The starting design was a 92-residue minibinder that laid its first helix across a mostly helical face of the target, Group-specific protein. All structures and outcomes here were computed, not measured.

Target sequence: MQTVEDYLSFLHTKGFKLSEEAQGFIMFGQGYTGASDGIVNAAIEATIKHQLQFDGSYFVALLERLKEEEITDKKSAKAFMRKLQA

Starting binder: SNEFFAATPADQVRMYRAVLLYLAYLVGRRRPKTLDELRARLDSILGKYPGNPYVRDLRRAVRAEAARSASVDELAAAVRAEVRRRLRELDQ

Folding the sequences together gives this model.
């Protein structure tokens, strides 16, 4: 239910203000992969947790991997990425 | 470190595609305004994946283009062309 815009606003309230470049690339990557807002938000979270910053190449690589696994819901995406990053 | 996507050839290709997509975005929609800045950004991005043979080859090609380019527009165009060529190859 949470849109990418809502999630980015939430991150800002937590002290994670992403640059305009990063936000633009998130939208570019979502358009390229066709990922839903839930999948994109899960990938942003996983990227920040693992890299301790936003990394666009890592982010889109996660989106591509989720697509290859045919994962389409946020819960499954978060579970998969936790296993992958463990 | 970005070693996360280096374990298998498929992981390496996936990261390579991700790097190509980011470079396409950079030179197309968020291009740095100066040659020095573009050179620095390209080197930083391409330097993150030293164990990835596809990214190493891309880095070599981009460095050659950077050495030949006299302006930010020339380098951006050369990188864009190289990236588009490589993305087309991956889609075959």
């Amino acid at each position: 239910m949470q849109t990418v815009e809502d999630y980015l606003s939430f991150l800002h309230t937590k002290g994670f203000k992403l640059s305009e470049e990063a936000q633009g690339f998130i939208m570019f990557g979502q358009g390229y992969t066709g990922a839903s807002d839930g999948i994109v938000n899960a990938a942003i979270e996983a990227t920040i947790k693992h890299q301790l910053q936003f990394d666009g190449s890592y982010f889109v690589a996660l989106l591509e991997r989720l697509k290859e696994e045919e994962i389409t819901d946020k819960k499954s995406a978060k579970a998969f990425m936790r296993k992958l990053q463990a | 470190s970005n070693e996360f996507f280096a374990a298998t050839p498929a992981d390496q290709v996936r990261m390579y595609r991700a790097v190509l997509l980011y470079l396409a975005y950079l030179v197309g929609r968020r291009r740095p305004k100066t040659l020095d800045e573009l050179r620095a950004r390209l080197d930083s991005i391409l330097g993150k994946y030293p164990g990835n043979p596809y990214v190493r080859d891309l880095r070599r090609a981009v460095r050659a283009e950077a050495a030949r380019s006299a302006s930010v527009d020339e380098l951006a165009a050369a990188v864009r062309a190289e990236v588009r060529r490589r993305l087309r190859e991956l889609d075959q």

Along that helix, binder M15 and A18 rested on target S57, while L21, Y22 and Y25 met an aromatic patch formed by target F25, F28 and Y32. The binder's N-terminal loop set F4 and F5 against target Y58 and L62, and its second helix made salt bridges to target E21 and D55.

## Variant 1: F4H

With F4H, predicted binding held steady. The loop phenylalanine had packed against target Y58, L62 and L84. Histidine shifted toward target H50 and Q85, hydrogen bonding to H50 and the L84 backbone. Polar contacts apparently made up for lost hydrophobic packing, and F4 stayed.

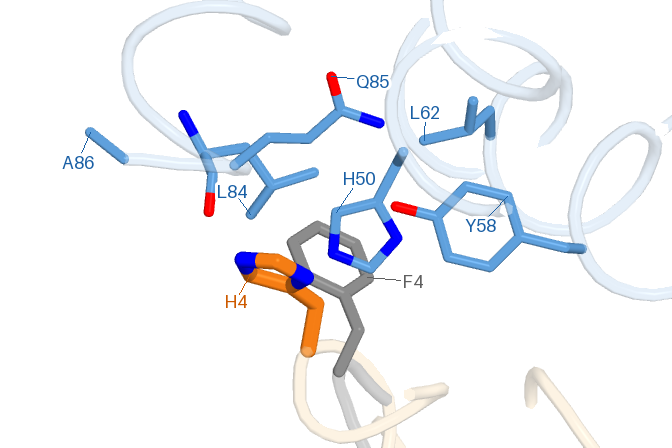
F4H near target H50, Y58, L62 and L84, with the old side chain gray, the new one orange and target residues blue. Throughout, dashed lines are the polar contacts of just the one model drawn; the description keeps to bonds found in a majority of the models.

## Variant 2: M15I

Judged against the starting design, M15I conferred no real change in modelled binding. Methionine had leaned on target S57, whereas isoleucine only grazed target A61. Extra packing by binder A18 and Y25 may have compensated. M15 was retained.

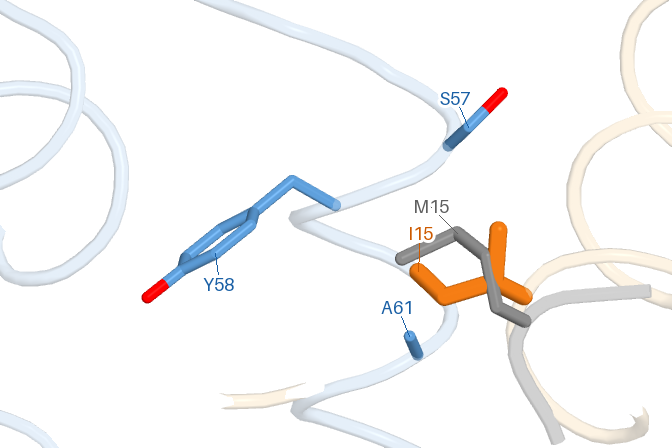
M15I beside target S57, Y58 and A61.

## Variant 3: Y22E

Once Y22E was made, binding was expected to increase greatly. Glutamate kept the tyrosine's packing on target F25 and G56, but exchanged a hydrogen bond to target E21 for bonds to the side chain and backbone of target S57. A carboxylate is a good acceptor for both hydroxyl and amide donors. That fit probably outweighed the nearby negative charges of target E21 and D55 and the loss of binder Y25's hydrogen bonds. Y22E was carried forward.

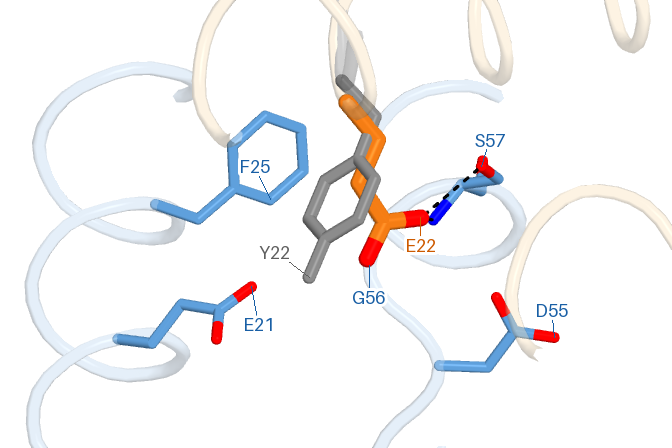
Y22E among target E21, F25, D55, G56 and S57.

## Variant 4: A18G

The binder bearing A18G was predicted to stick about as well as the best design so far. Alanine had packed against target S57, V60 and A61. Glycine gave this up but made a backbone hydrogen bond to S57, while binder R17 engaged target Y32 and E64. The trade seemed even, and A18 remained.

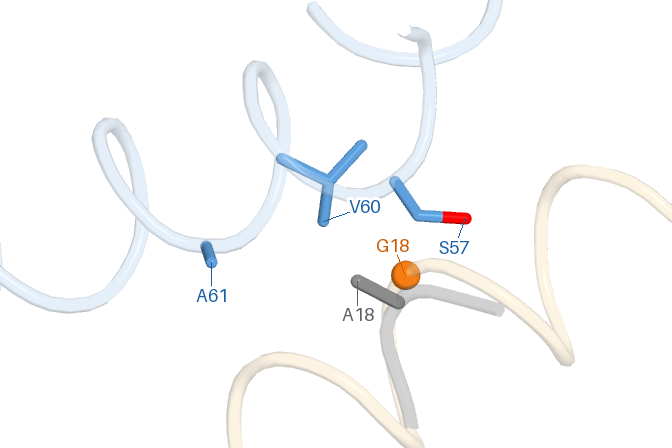
A18G facing target S57, V60 and A61.

## Variant 5: R29I

With R29I, predicted binding improved. The arginine, late in the first helix, had no stable partner, but isoleucine packed against target F28, plausibly extending the hydrophobic cover over the aromatic patch. Binder R30 and R41 also gained contacts with target E21. R29I was kept alongside Y22E.

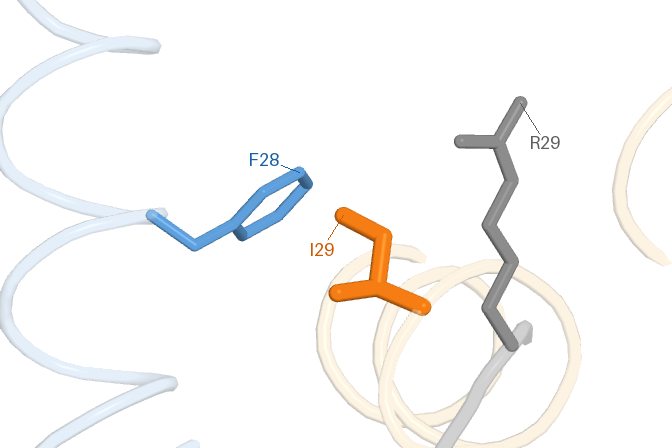
R29I next to target F28.

## Variant 6: I45T

Against the best design so far, I45T conferred much weaker modelled binding. This second-helix isoleucine only brushed target S57, and threonine made no lasting contact. So small a change hardly explains the drop, though I45 may have supported the binder's own helix packing.

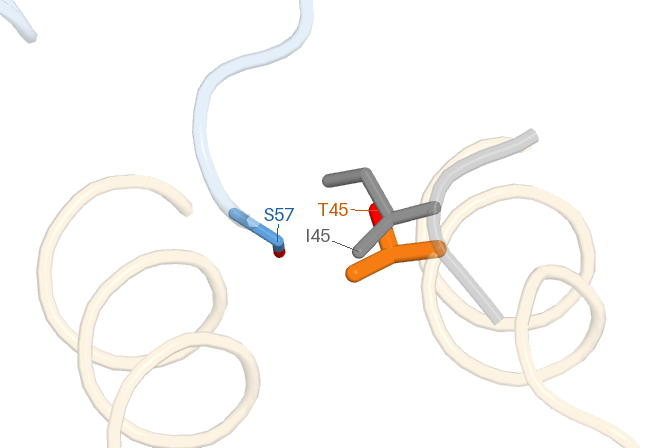
I45T near target S57.

## Variant 7: A18K

With A18K in place, binding was expected to fall sharply. The variant could not be placed on the target with confidence. Alanine had sat close against target S57 and A61, and since glycine was tolerated, the likely problem was too little room for a long, charged side chain.

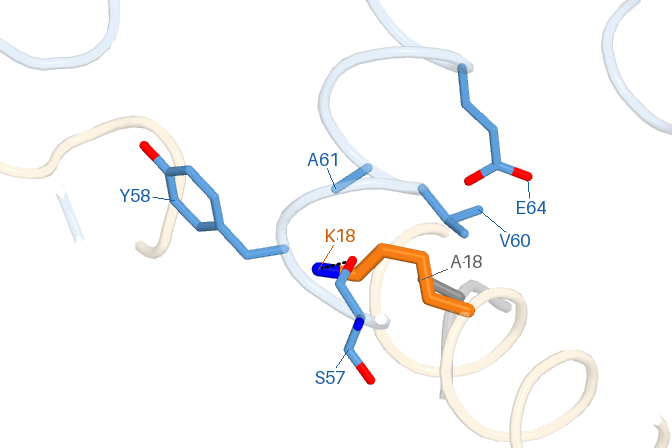
A18K with target S57, V60, A61 and E64.

## Variant 8: N2L

The binder bearing N2L was predicted to stick less well than the best design so far. The loop asparagine had hydrogen bonded to target Q51, while leucine merely skimmed target H50 and Q51. A hydrophobic side chain may have been a poor match for this polar edge.

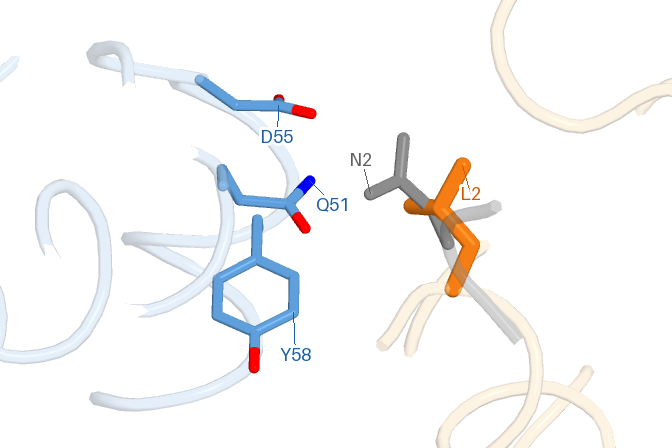
N2L near target Q51, D55 and Y58.

## Variant 9: R17T

With R17T, computed binding weakened greatly. The first-helix arginine had lightly touched target Y32 and E64, and threonine held on to neither. Binder R30 also lost its salt bridge to target E21. Arginine's reach or charge perhaps mattered more than its faint contacts suggested.

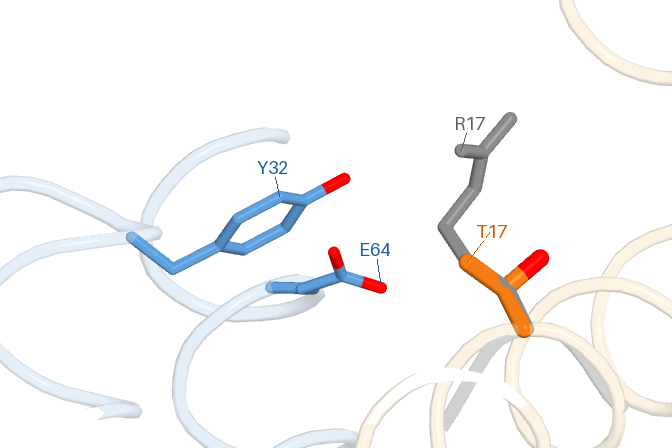
R17T with target Y32 and E64.

## Variant 10: L21W

Judged against the best design so far, L21W conferred far poorer predicted binding. Leucine had packed on target Y32. Tryptophan kept that contact, added a hydrogen bond to it and reached target F28, but binder Y25 and I29 both lost their hold on F28. The bulky ring seemed to gain contacts at its neighbours' expense.

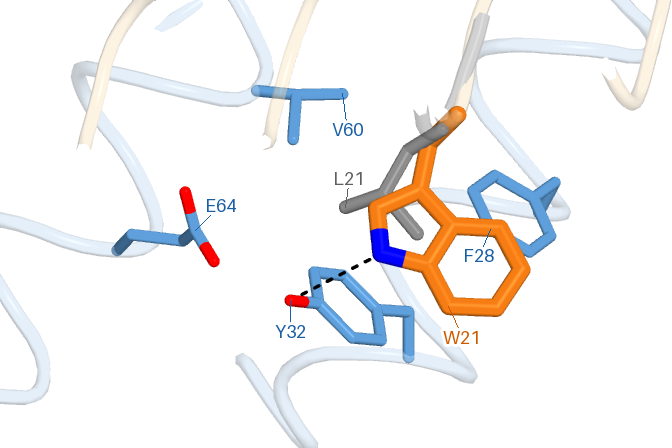
L21W among target F28, Y32, V60 and E64.

## Variant 11: M15E

Once M15E was introduced, binding was expected to decrease steeply. No reliable pose emerged to show what replaced methionine's packing on target S57. Because isoleucine had been acceptable, the site probably needed nonpolar character more than a particular shape.

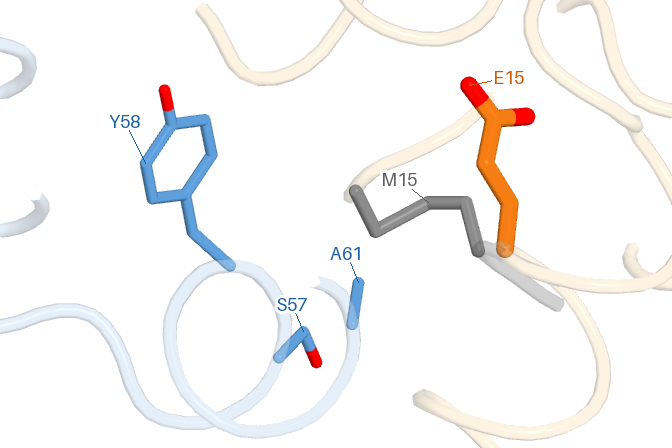
M15E beside target S57, Y58 and A61.

## Variant 12: Y25I

The binder bearing Y25I was predicted to stick far worse, and its placement was uncertain. Tyrosine had spread across target G24, F25 and F28. A glycine leaves a shallow hollow on a helix that suits a flat ring, and the shorter, branched isoleucine presumably could not fill it.

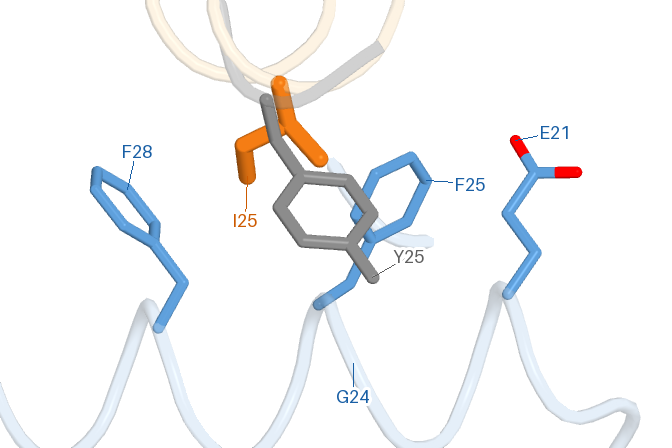
Y25I against target E21, G24, F25 and F28.

## Variant 13: R17M

With R17M, modelled binding dropped steeply. Methionine grazed target Y32 and E64 much as arginine had, so the contacts explained little. A long side chain was evidently not enough, which pointed to a role for arginine's charged, hydrogen-bonding tip.

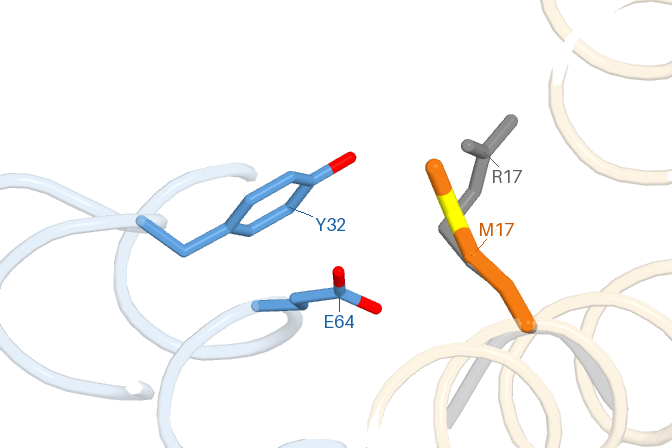
R17M with target Y32 and E64.

## Variant 14: R17V

Compared with the best design so far, R17V conferred greatly diminished predicted binding. No dependable pose was found. Valine has neither the reach nor the polarity to engage target Y32 and E64, and it is also less favorable in a helix.

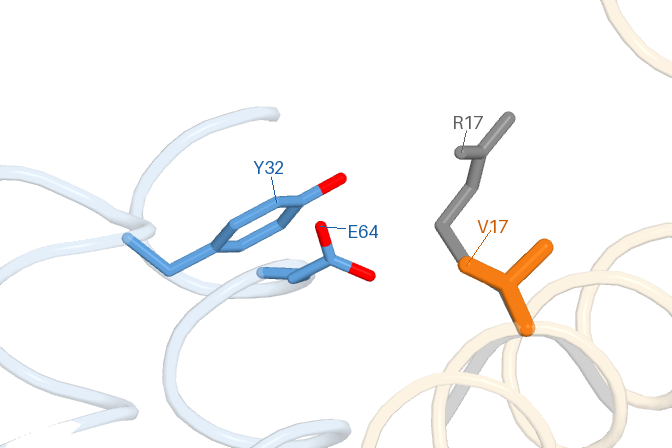
R17V laid onto the earlier design's pose, with target Y32 and E64.

## Variant 15: I45K

With I45K in place, binding was expected to decrease greatly. A glancing contact with target S57 became an equally faint one with target E21, which lost its salt bridge to binder R30. Taken with threonine, this suggested that position 45 needed hydrophobic bulk behind the interface.

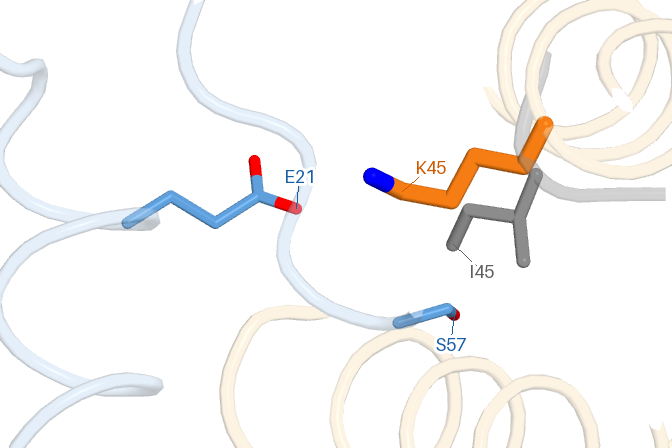
I45K near target E21 and S57.

## Variant 16: E22Y

The binder bearing E22Y, a return to the starting residue, was predicted to stick far worse than the best design so far. Tyrosine regained its hydrogen bond to target E21, and binder Y25 again bonded to the target backbone, but the bonds to target S57 vanished. This strengthened the case for S57 as an anchor, and E22 stayed.

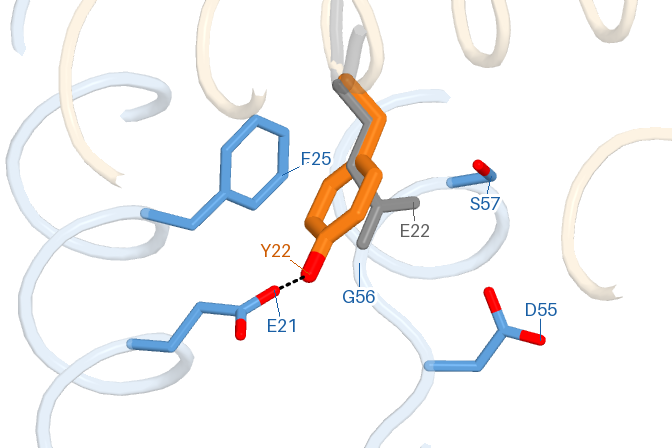
E22Y among target E21, F25, D55, G56 and S57.

## Variant 17: N2T

With N2T, computed binding held level. Like leucine, threonine lost the hydrogen bond to target Q51 and only brushed H50 and Q51. That bond was therefore unlikely to explain leucine's penalty, and staying small and polar may have mattered more. N2 was retained.

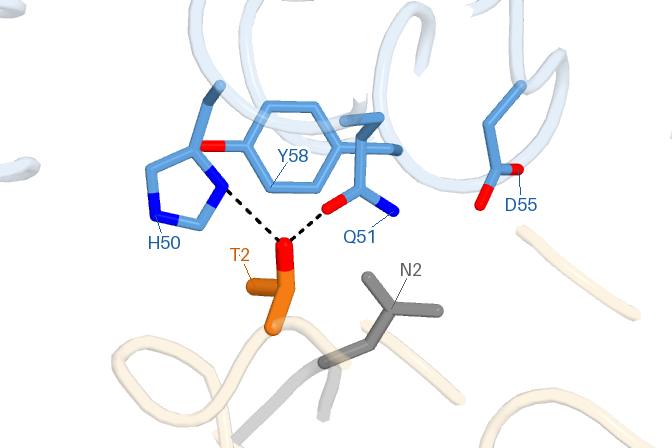
N2T near target H50, Q51, D55 and Y58.

## Variant 18: R30Y

Judged against the best design so far, R30Y conferred improved predicted binding. Tyrosine, at the end of the first helix, kept arginine's packing on target E21 without the salt bridge. Binder Y25 gained packing on E21 and a hydrogen bond to its backbone, and binder R17 bonded to target Y32, although binder K48 lost its salt bridge to target D55. The gain may have come from better seating of the whole helix. R30Y was carried forward.

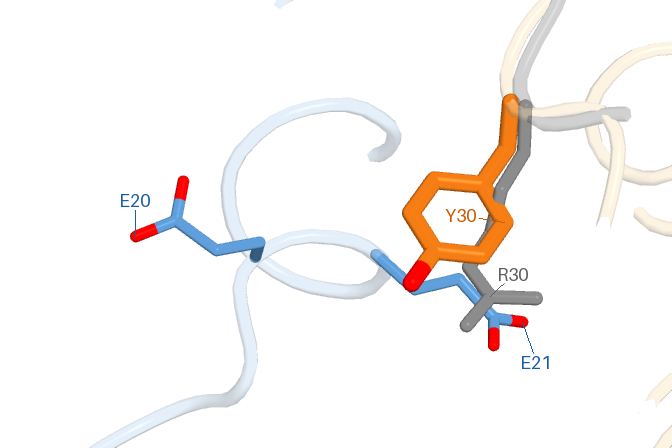
R30Y beside target E20 and E21.

## Variant 19: R17S

Once R17S was made, binding was expected to fall far below the best design so far. Arginine by now had a hydrogen bond to target Y32 and a salt bridge to target E64. The serine variant gave no trustworthy pose, plausibly because a short, neutral side chain could not span those partners.

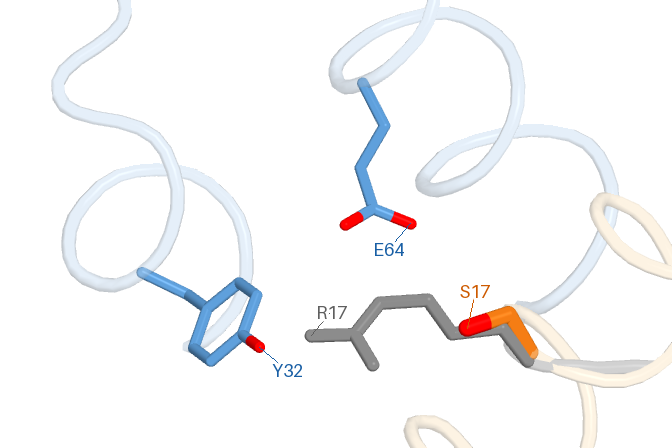
R17S laid onto the earlier design's pose, with target Y32 and E64.

## The final design

The best design overall carried Y22E+R29I+R30Y. It had a confidently modelled interface and was predicted to bind far better than the start.

Final binder: SNEFFAATPADQVRMYRAVLLELAYLVGIYRPKTLDELRARLDSILGKYPGNPYVRDLRRAVRAEAARSASVDELAAAVRAEVRRRLRELDQ

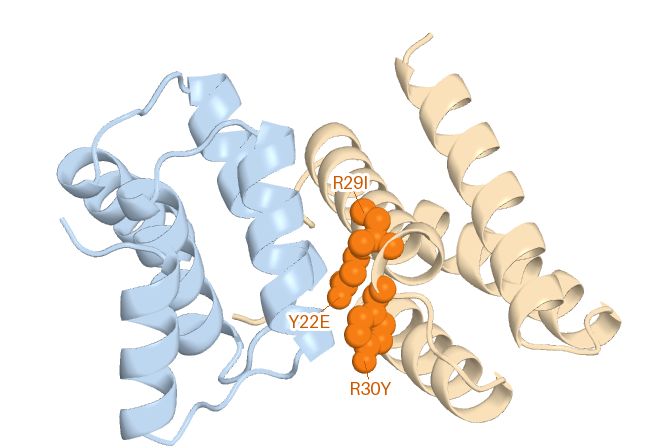
The final complex, with the target pale blue, the binder pale orange and side chains that differ from the start as orange spheres.

## What this target wants

The predictions favored an interface carried by the binder's first helix, with two polar anchors: glutamate at 22 bonding to target S57, and arginine at 17 reaching target Y32 and E64. The target's aromatic patch was best covered by leucine at 21, a flat aromatic ring at 25 and a hydrophobic side chain at 29. At 30, tyrosine was preferred to arginine, even beside the acidic target E21.

They also favored a small residue at binder position 18 and nonpolar ones at 15 and 45. The N-terminal loop was more forgiving, accepting histidine at 4 and threonine at 2, though leucine at 2 cost predicted binding. The changes to avoid were glutamate at 15, lysine at 18, extra bulk at 21, polar residues at 45, and giving up R17, E22 or Y25.